# Tuning a minibinder against a HutD-family protein

The starting design was a 67-residue minibinder that laid its strands and loops against a HutD-family protein from Rhizobiaceae. All structures and binding outcomes here are predictions, with no laboratory measurement behind them.

Target sequence: MRILRAADHKAMPWKNGGGVTREVALAPAEGAAFLWRLSLATIRESGPFSTFAGIDRTIVALRGNAVDLMVDGAPATRLTAAGEPFAFAGEAAVEARIGDGETTDLNIMTLRGHARHVMKRIAWSGDYSVTGEHSYTMVVLTGSVAVVEADGSHMLAADDVIADLLAGDELTLIGSGPSVAYLVGIDIP

Starting binder: MKKFRVFFKPRRKDKPRKYPYYDFYFFETDDVENLPKQVKKQLSKKVDPGKYDIEIVKIEEVEPENQ

In silico complex, binder last:
């Protein structure tokens, strides 16, 4: 496994100035933009999402204001930090509606027909055992957590990511109180 | 100024990984003709060649996007 620190995520300010994407991890594809991409985004203003033809997406709010998503001109969901991940097609016309303030969200994208993903919110206190159940599993932290694995232990914080957990790999997440993280599984047939 | 995403596979010389993974970084340049040379130079600064074998997998131009 690898630890990807929040400070090392690759920032991409949006062309419209309404926010920033931080690319955390991605795999390349031939003939397409990517096989899969994990990113964080900070939304500061209402506006449209970019479209990604042939891509399946799932988004969840990590912190900040609620965000209303309009999909193909109709209300679809309200993203909040307590809410569940929302799945949608990358080619859909999506617009975010946000009030004053900002929201940070987590996104996973996979190339349809070549990779699939799942995103699961986990909430726990104390120890939480993770066993990799996918081709790749990533763990996205929302707060301070100790991580124990076969080779040692590490201290992680919000927006830090554990990457490259393979099928059967094990680790333990240790929170000092109520804790939340997101398990992102990638399956490559 | 053009922006590129550089994909590479870092492999520890002293502890081979059991499974493949990709790493990447962004690289900006006006000098596209020397892109391969510039990429190799930047990678040697980012990854210790004494500890890792590195394979450059893909270099692609980054298109502007919103979320």
């Amino acid at each position: 496994m690898r630890i990807l620190r929040a400070a090392d995520h690759k920032a991409m300010p949006w062309k419209n100035g309404g926010g920033v994407t931080r690319e955390v991890a991605l795999a390349p594809a031939e003939g397409a933009a990517f096989l899969w991409r994990l990113s964080l985004a900070t939304i500061r203003e209402s506006g449209p999402f970019s479209t990604f033809a042939g891509i399946d997406r799932t988004i969840v709010a990590l912190r900040g204001n609620a965000v209303d998503l309009m999909v193909d001109g109709a209300p679809a969901t309200r993203l909040t930090a307590a809410g569940e991940p929302f799945a949608f097609a990358g080619e859909a016309a999506v617009e975010a509606r946000i009030g004053d303030g900002e929201t940070t969200d987590l996104n996973i994208m996979t190339l349809r027909g070549h990779a699939r993903h799942v995103m699961k919110r986990i909430a726990w206190s104390g120890d939480y055992s993770v066993t990799g159940e996918h081709s790749y599993t990533m763990v996205v932290l929302t707060g301070s957590v100790a991580v124990v694995e076969a080779d040692g232990s590490h201290m992680l914080a919000a927006d830090d990511v554990i990457a490259d957990l393979l099928a059967g790999d094990e680790l333990t997440l240790i929170g000092s109180g109520p804790s939340v993280a997101y398990l992102v599984g990638i399956d490559i047939p | 100024m053009k922006k590129f995403r550089v994909f590479f596979k870092p492999r520890r010389k002293d502890k081979p990984r059991k499974y493949p993974y990709y790493d990447f970084y962004f690289f900006e340049t006006d000098d596209v003709e020397n892109l391969p040379k510039q990429v190799k130079k930047q990678l040697s600064k980012k990854v210790d060649p004494g500890k890792y074998d590195i394979e450059i997998v893909k270099i692609e131009e980054v298109e502007p996007e919103n979320q």

On the binder's second strand, Y21, Y22 and D23 met target R2, while F24 lay against target K10, E23, A25 and L26. Binder F7 and K58 touched target P28. At the binder's tail, E65 formed a salt bridge with target R37, and Q67 nestled among target W14, A41, I43 and F49.

A script chose the mutations, and each round tested them on the incumbent, the best design so far.

## Round 1: Y19R, F24G, K58R

Y19R, F24G and K58R left predicted binding about the same, and the starting design stayed. Glycine gave up nearly all of binder F24's packing, while binder residue 19 moved from target L166 to Y136. Binder R58 left target P28 but extended its hydrogen bonding from the backbone of A29 to A32 and A33, possibly offsetting the loss.

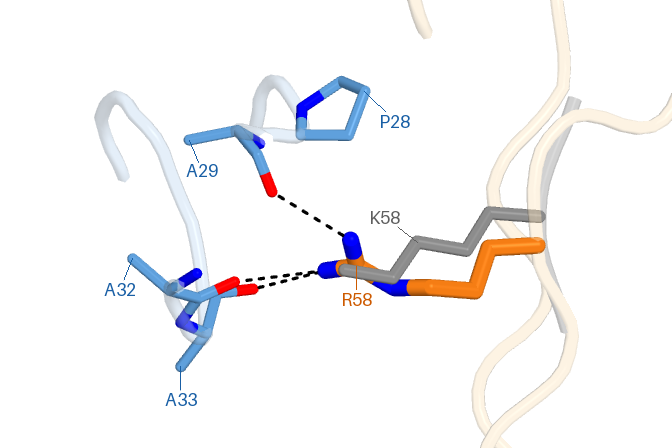
K58R near target P28, A29, A32 and A33, with the old side chain gray, the new one orange and target residues blue. Only one of the repeated predictions is pictured each time, with dashes for its possible hydrogen bonds; some don't hold up in repeat predictions, and the text doesn't count them.

## Round 2: Y21R, F24Y

Y21R with F24Y came out level in the prediction and was not kept. The hydroxyl of binder Y24 hydrogen-bonded to target E23. Binder R21 gained a salt bridge with target D164 but sat near the positive target R2, so attraction and repulsion may have cancelled.

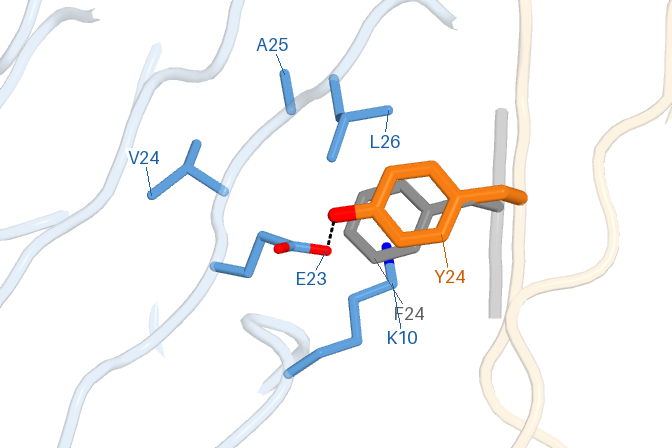
F24Y beside target K10 and E23 through L26.

## Round 3: K18R, Y19P, F26Y

K18R, Y19P and F26Y were predicted to boost binding greatly, and the variant became the incumbent. In the binder's loop, K18 had lacked a steady partner, whereas R18 lay against target L166 and formed a salt bridge with D169. Binder P19 preserved contact with target L166 and may have stiffened the loop.

On the second strand, Y26 kept the ring's packing against target K10 and M12 and added a hydrogen bond to E23. Adding polar partners without sacrificing packing plausibly helped, though no single mutation can take the credit.

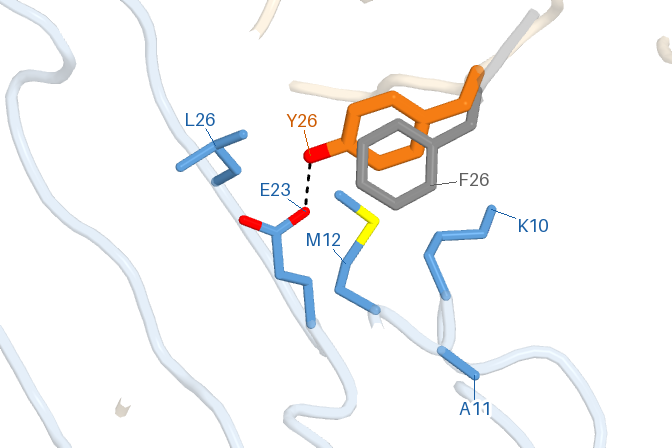
F26Y beside target K10, M12 and E23.

## Round 4: P19M, K58I

P19M and K58I came out far behind in the prediction and were dropped. Binder residue 19 shifted from target L166 to D164. Binder I58 touched target P28 but could not donate lysine's hydrogen bond to the A29 backbone. Binder Y21 and Y22 also lost hydrogen bonds to target M1 and R2, suggesting a disturbance beyond the mutated sites.

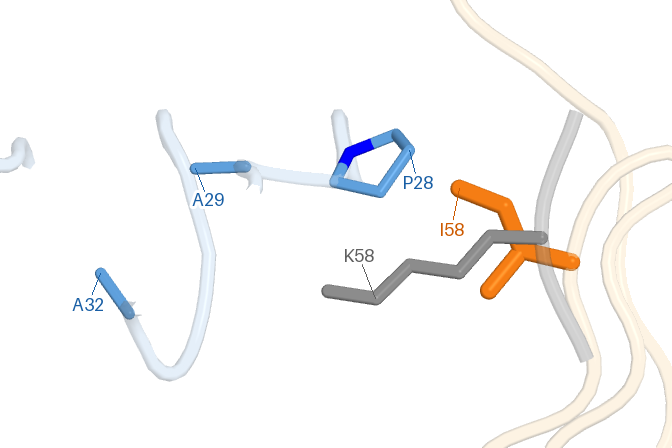
K58I near target P28, A29 and A32.

## Round 5: F7K, F24L, E60M

F7K, F24L and E60M were predicted to diminish binding sharply, so the incumbent stood. The variant had no reliable placement, leaving its contacts unknown. Binder F7 had covered target L26 and P28, a nonpolar patch that may suit a charged lysine poorly.

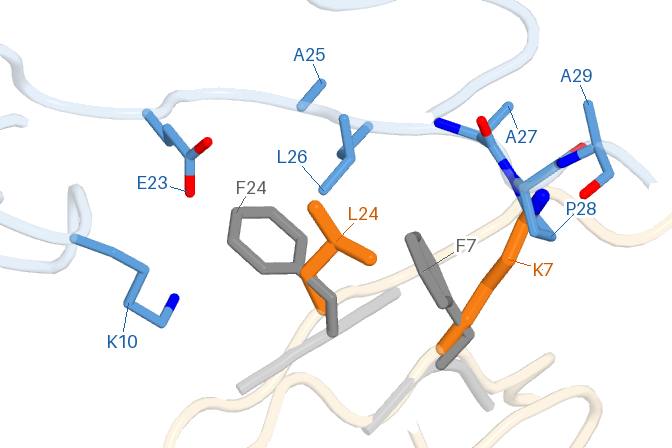
F24L and F7K, laid onto the earlier design's pose, near target K10, E23, L26 and P28.

## Round 6: R12E, Y22F, F24L

The variant carrying R12E, Y22F and F24L fell far behind in the prediction and was discarded. Reversing the charge at binder position 12 removed a salt bridge with target D151. Binder F22 still touched target A27 and P28 but lost its backbone hydrogen bond to R2, and binder L24 reached only target A25 and L26. Similar losses at 22 and 24 had been tolerated in round 1, so the combination may have mattered.

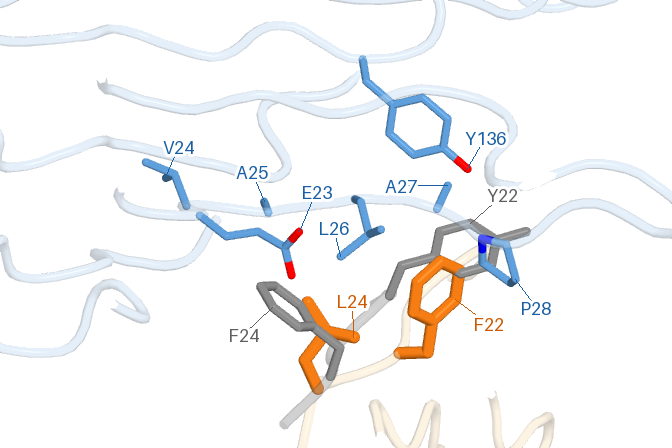
Y22F and F24L along target E23 through P28.

## Round 7: R12I, Y21W, Y22R

R12I, Y21W and Y22R greatly diminished predicted binding and were not retained. No dependable complex emerged. Isoleucine could not replace binder R12's salt bridge, and arginine at binder position 22 may have been repelled by target R2, with which the tyrosine's backbone had hydrogen-bonded.

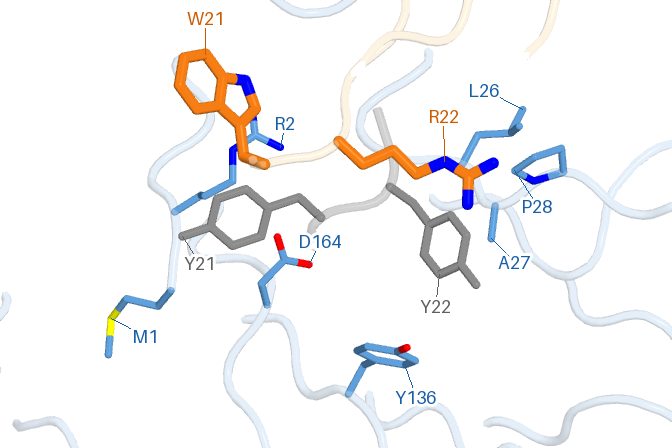
Y22R and Y21W with target M1, R2, P28 and D164.

## Round 8: F7T, K15R, D23Y

With F7T, K15R and D23Y, the design came out far behind the incumbent in the prediction and was set aside. Its position on the target was uncertain. K15R conserved charge, but D23Y removed the carboxylate that had paired with target R2, and F7T brought a polar group to the site facing target L26 and P28. Either could have contributed.

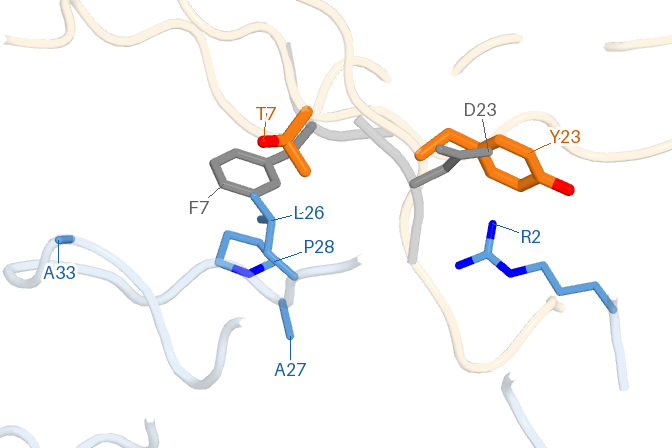
F7T and D23Y with target R2, L26 and P28.

## Round 9: F7Y, R18F, E65Y

Predicted binding diminished steeply with F7Y, R18F and E65Y, and the incumbent remained. The variant could not be placed with confidence. Binder R18 and E65 had formed salt bridges with target D169 and R37, respectively, and neutral aromatic rings could reproduce neither, which may account for part of the decline.

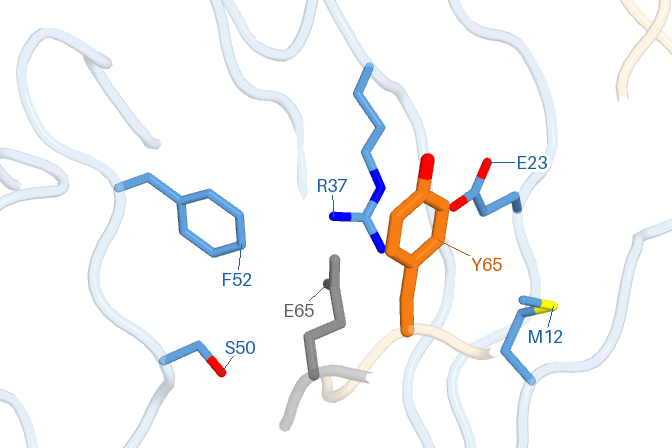
E65Y with target M12, E23, R37 and F52.

## Round 10: F7V, E60L

F7V and E60L came out ahead in the prediction and were carried forward. Binder V7, smaller but still nonpolar, maintained contact with target L26 and P28. Binder L60 settled against target A33, which glutamate had only grazed, and nearby binder K58 gained a hydrogen bond to the target A32 backbone. A closer fit along this target loop may have outweighed the loss of salt bridges from binder R12 and R18.

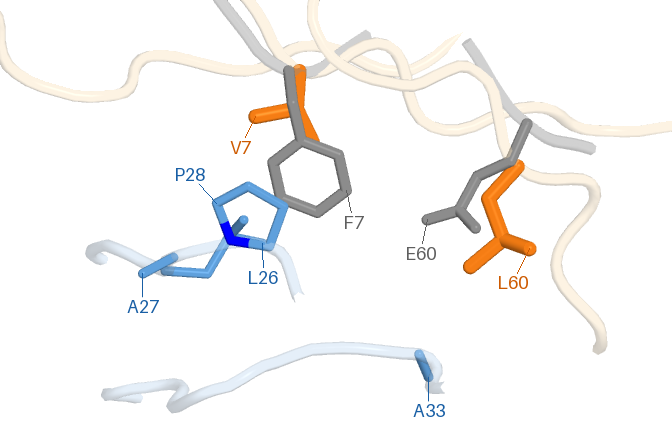
F7V and E60L beside target L26, A27, P28 and A33.

## Round 11: Y21D, F24D, E65Y

Y21D, F24D and E65Y were predicted to diminish binding severely and were rejected. Without a trustworthy pose, the explanation is tentative. Aspartate at binder position 24 would put negative charge near target E23 and nonpolar L26, while E65Y again removed the binder's acidic partner for target R37.

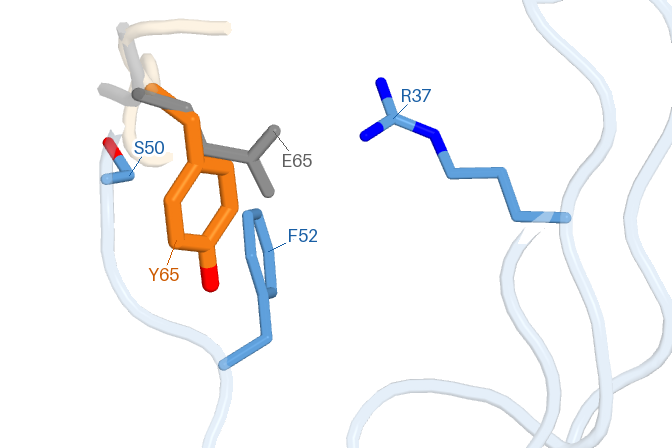
E65Y with target R37, S50 and F52.

## Round 12: N66L, Q67Y

N66L and Q67Y made little difference to predicted binding, leaving the incumbent in place. Binder L66 spread onto target P48, F49 and S50 but lost hydrogen bonds to N16. Binder Y67 reached target I59 but gave up hydrogen bonds to D105 and N107. The tail apparently traded polar bonding for packing at about equal value.

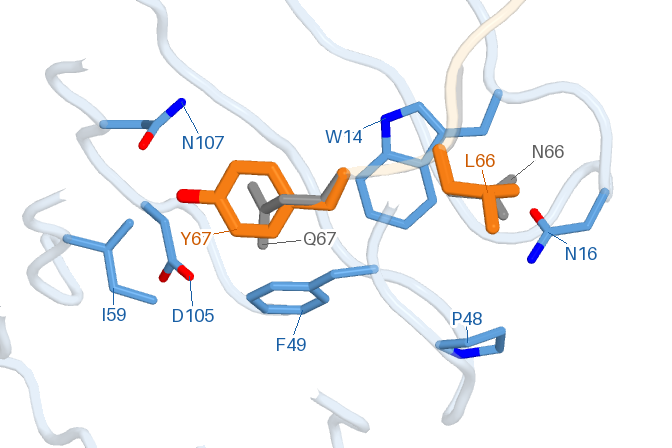
Q67Y and N66L among target W14, N16, F49, D105 and N107.

## Round 13: F8Y, P10A, K46R

F8Y, P10A and K46R boosted predicted binding, giving a new incumbent. None of these binder positions, 8 and 10 on the first strand and 46 on the helix, steadily touched the target before or after. Elsewhere, binder R18 regained target L166 and D169 and hydrogen-bonded to the D164 backbone. An indirect effect on the loop is possible, but the contacts do not reveal how it would arise.

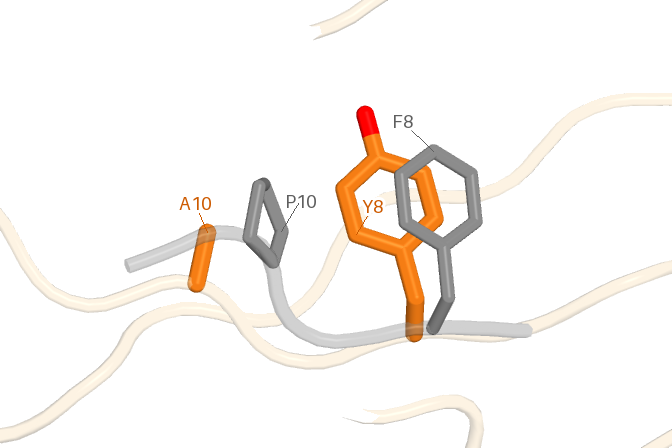
F8Y and P10A, with no target residue close enough to be drawn.

## Round 14: P36R, K58Q, V62I

P36R, K58Q and V62I roughly tied with the incumbent in the prediction and were not adopted. Binder Q58 preserved lysine's hydrogen bonds to the backbone of target A29 and A32, suggesting that a neutral donor could serve. Binder R36 had no steady target partner, and I62 only brushed target M12.

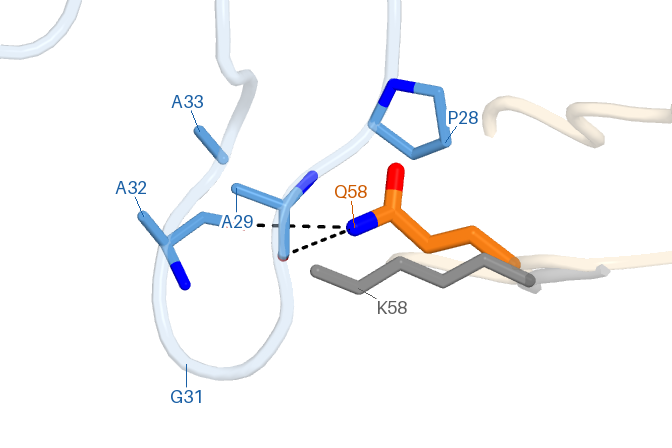
K58Q beside target P28, A29 and A32.

## Round 15: K3R, Y25F, K58Q

The prediction was essentially unchanged by K3R, Y25F and K58Q, so the incumbent held. Binder R3 rested on target M12 as lysine had, and binder position 25 still made no lasting contact. This time Q58 touched target P28 without the backbone hydrogen bonds, so those bonds appeared dispensable here.

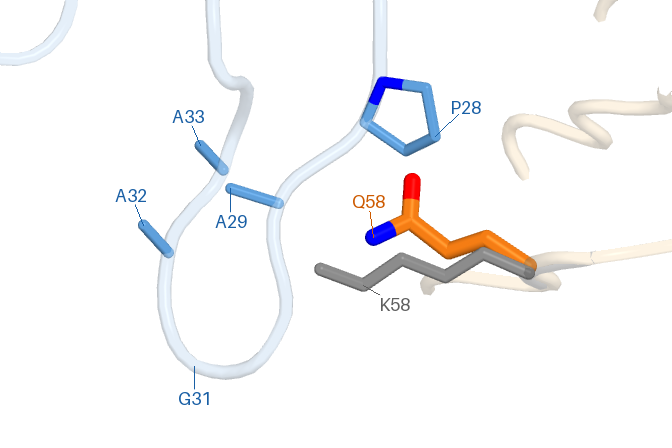
K58Q near target P28, A29 and G31 through A33.

## Round 16: R18N, F24Y, K58M

R18N, F24Y and K58M put the design far behind in the prediction and were not kept. Binder N18 lost arginine's hold on target D164, L166 and D169, and M58 exchanged hydrogen bonds for packing on target P28 and A29. Binder Y24 gained a hydrogen bond to target E23 but lost one to K10. Since F24Y had been tolerated in round 2, the other mutations seemed likelier causes.

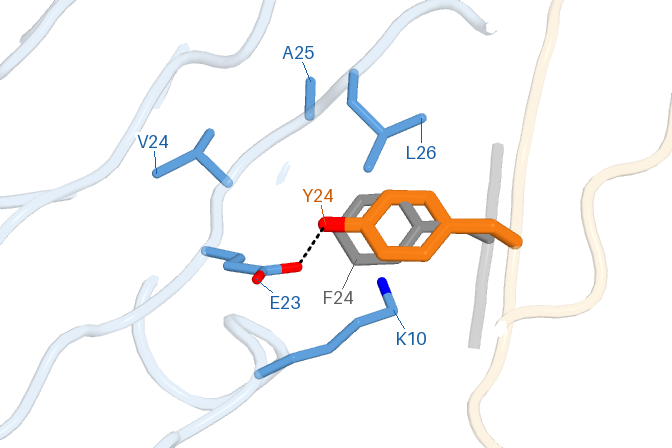
F24Y with target K10, E23, V24, A25 and L26.

## Round 17: R18M, Y21F, L60F

R18M, Y21F and L60F were predicted to diminish binding greatly, and the incumbent stayed. Binder M18 lost arginine's partners and merely grazed target M1. Binder F21 still lay against target R2, but the bulkier F60 scarcely met target A33. The losses at binder positions 18 and 60 offered the most plausible explanation.

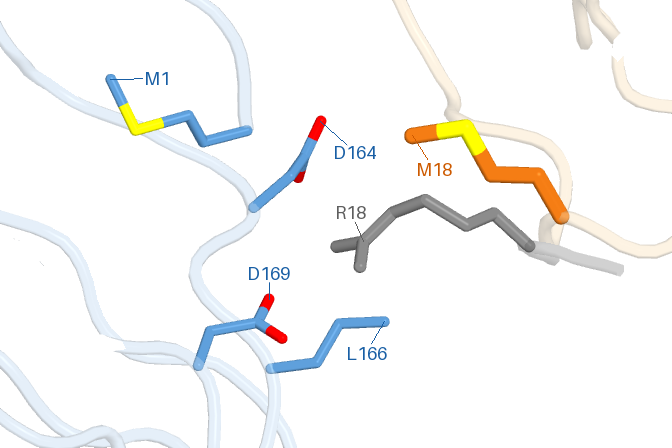
R18M with target M1, D164, L166 and D169.

## The resulting design and what the target favors

The best design came from round 13 and stood far ahead of the start in the prediction. It carried F7V, F8Y, P10A, K18R, Y19P, F26Y, K46R and E60L, and its interface was modelled with confidence.

Final binder: MKKFRVVYKARRKDKPRRPPYYDFYYFETDDVENLPKQVKKQLSKRVDPGKYDIEIVKILEVEPENQ

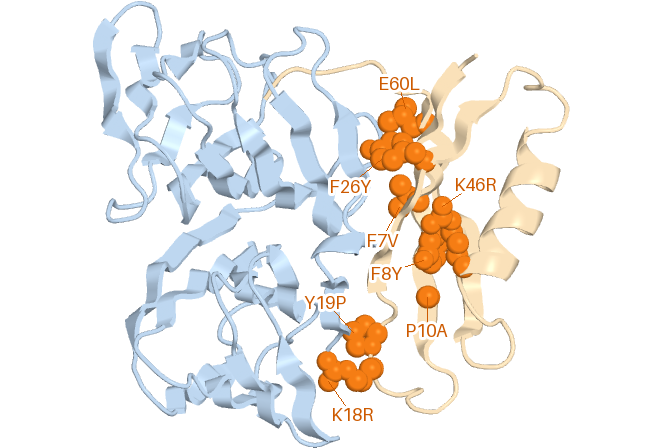
The whole final complex, with the target pale blue, the binder pale orange and side chains that differ from the start as orange spheres.

The predictions favor an aromatic-rich second strand on the binder: Y21 against target R2, Y22 against A27 and P28, F24 across E23 to L26, and Y26 offering a hydroxyl to E23. Acidic binder residues suit position 23, facing target R2 and K10, and position 65, facing target R37. Arginine is favored at binder position 18, beside P19, where it can reach target L166 and D169. Aliphatic side chains suit binder positions 7 and 60, with valine on target L26 and P28 and leucine on A33.

Binder position 58 appears to accept lysine, arginine or glutamine, and positions 66 and 67 can use either hydrogen bonding or broader packing. The predictions disfavor designs that replace R18, remove the acids at 23 or 65, make 7 polar or 58 hydrophobic, or put charge at 22 or 24. Because every round combined mutations, these preferences remain inferences about the individual positions.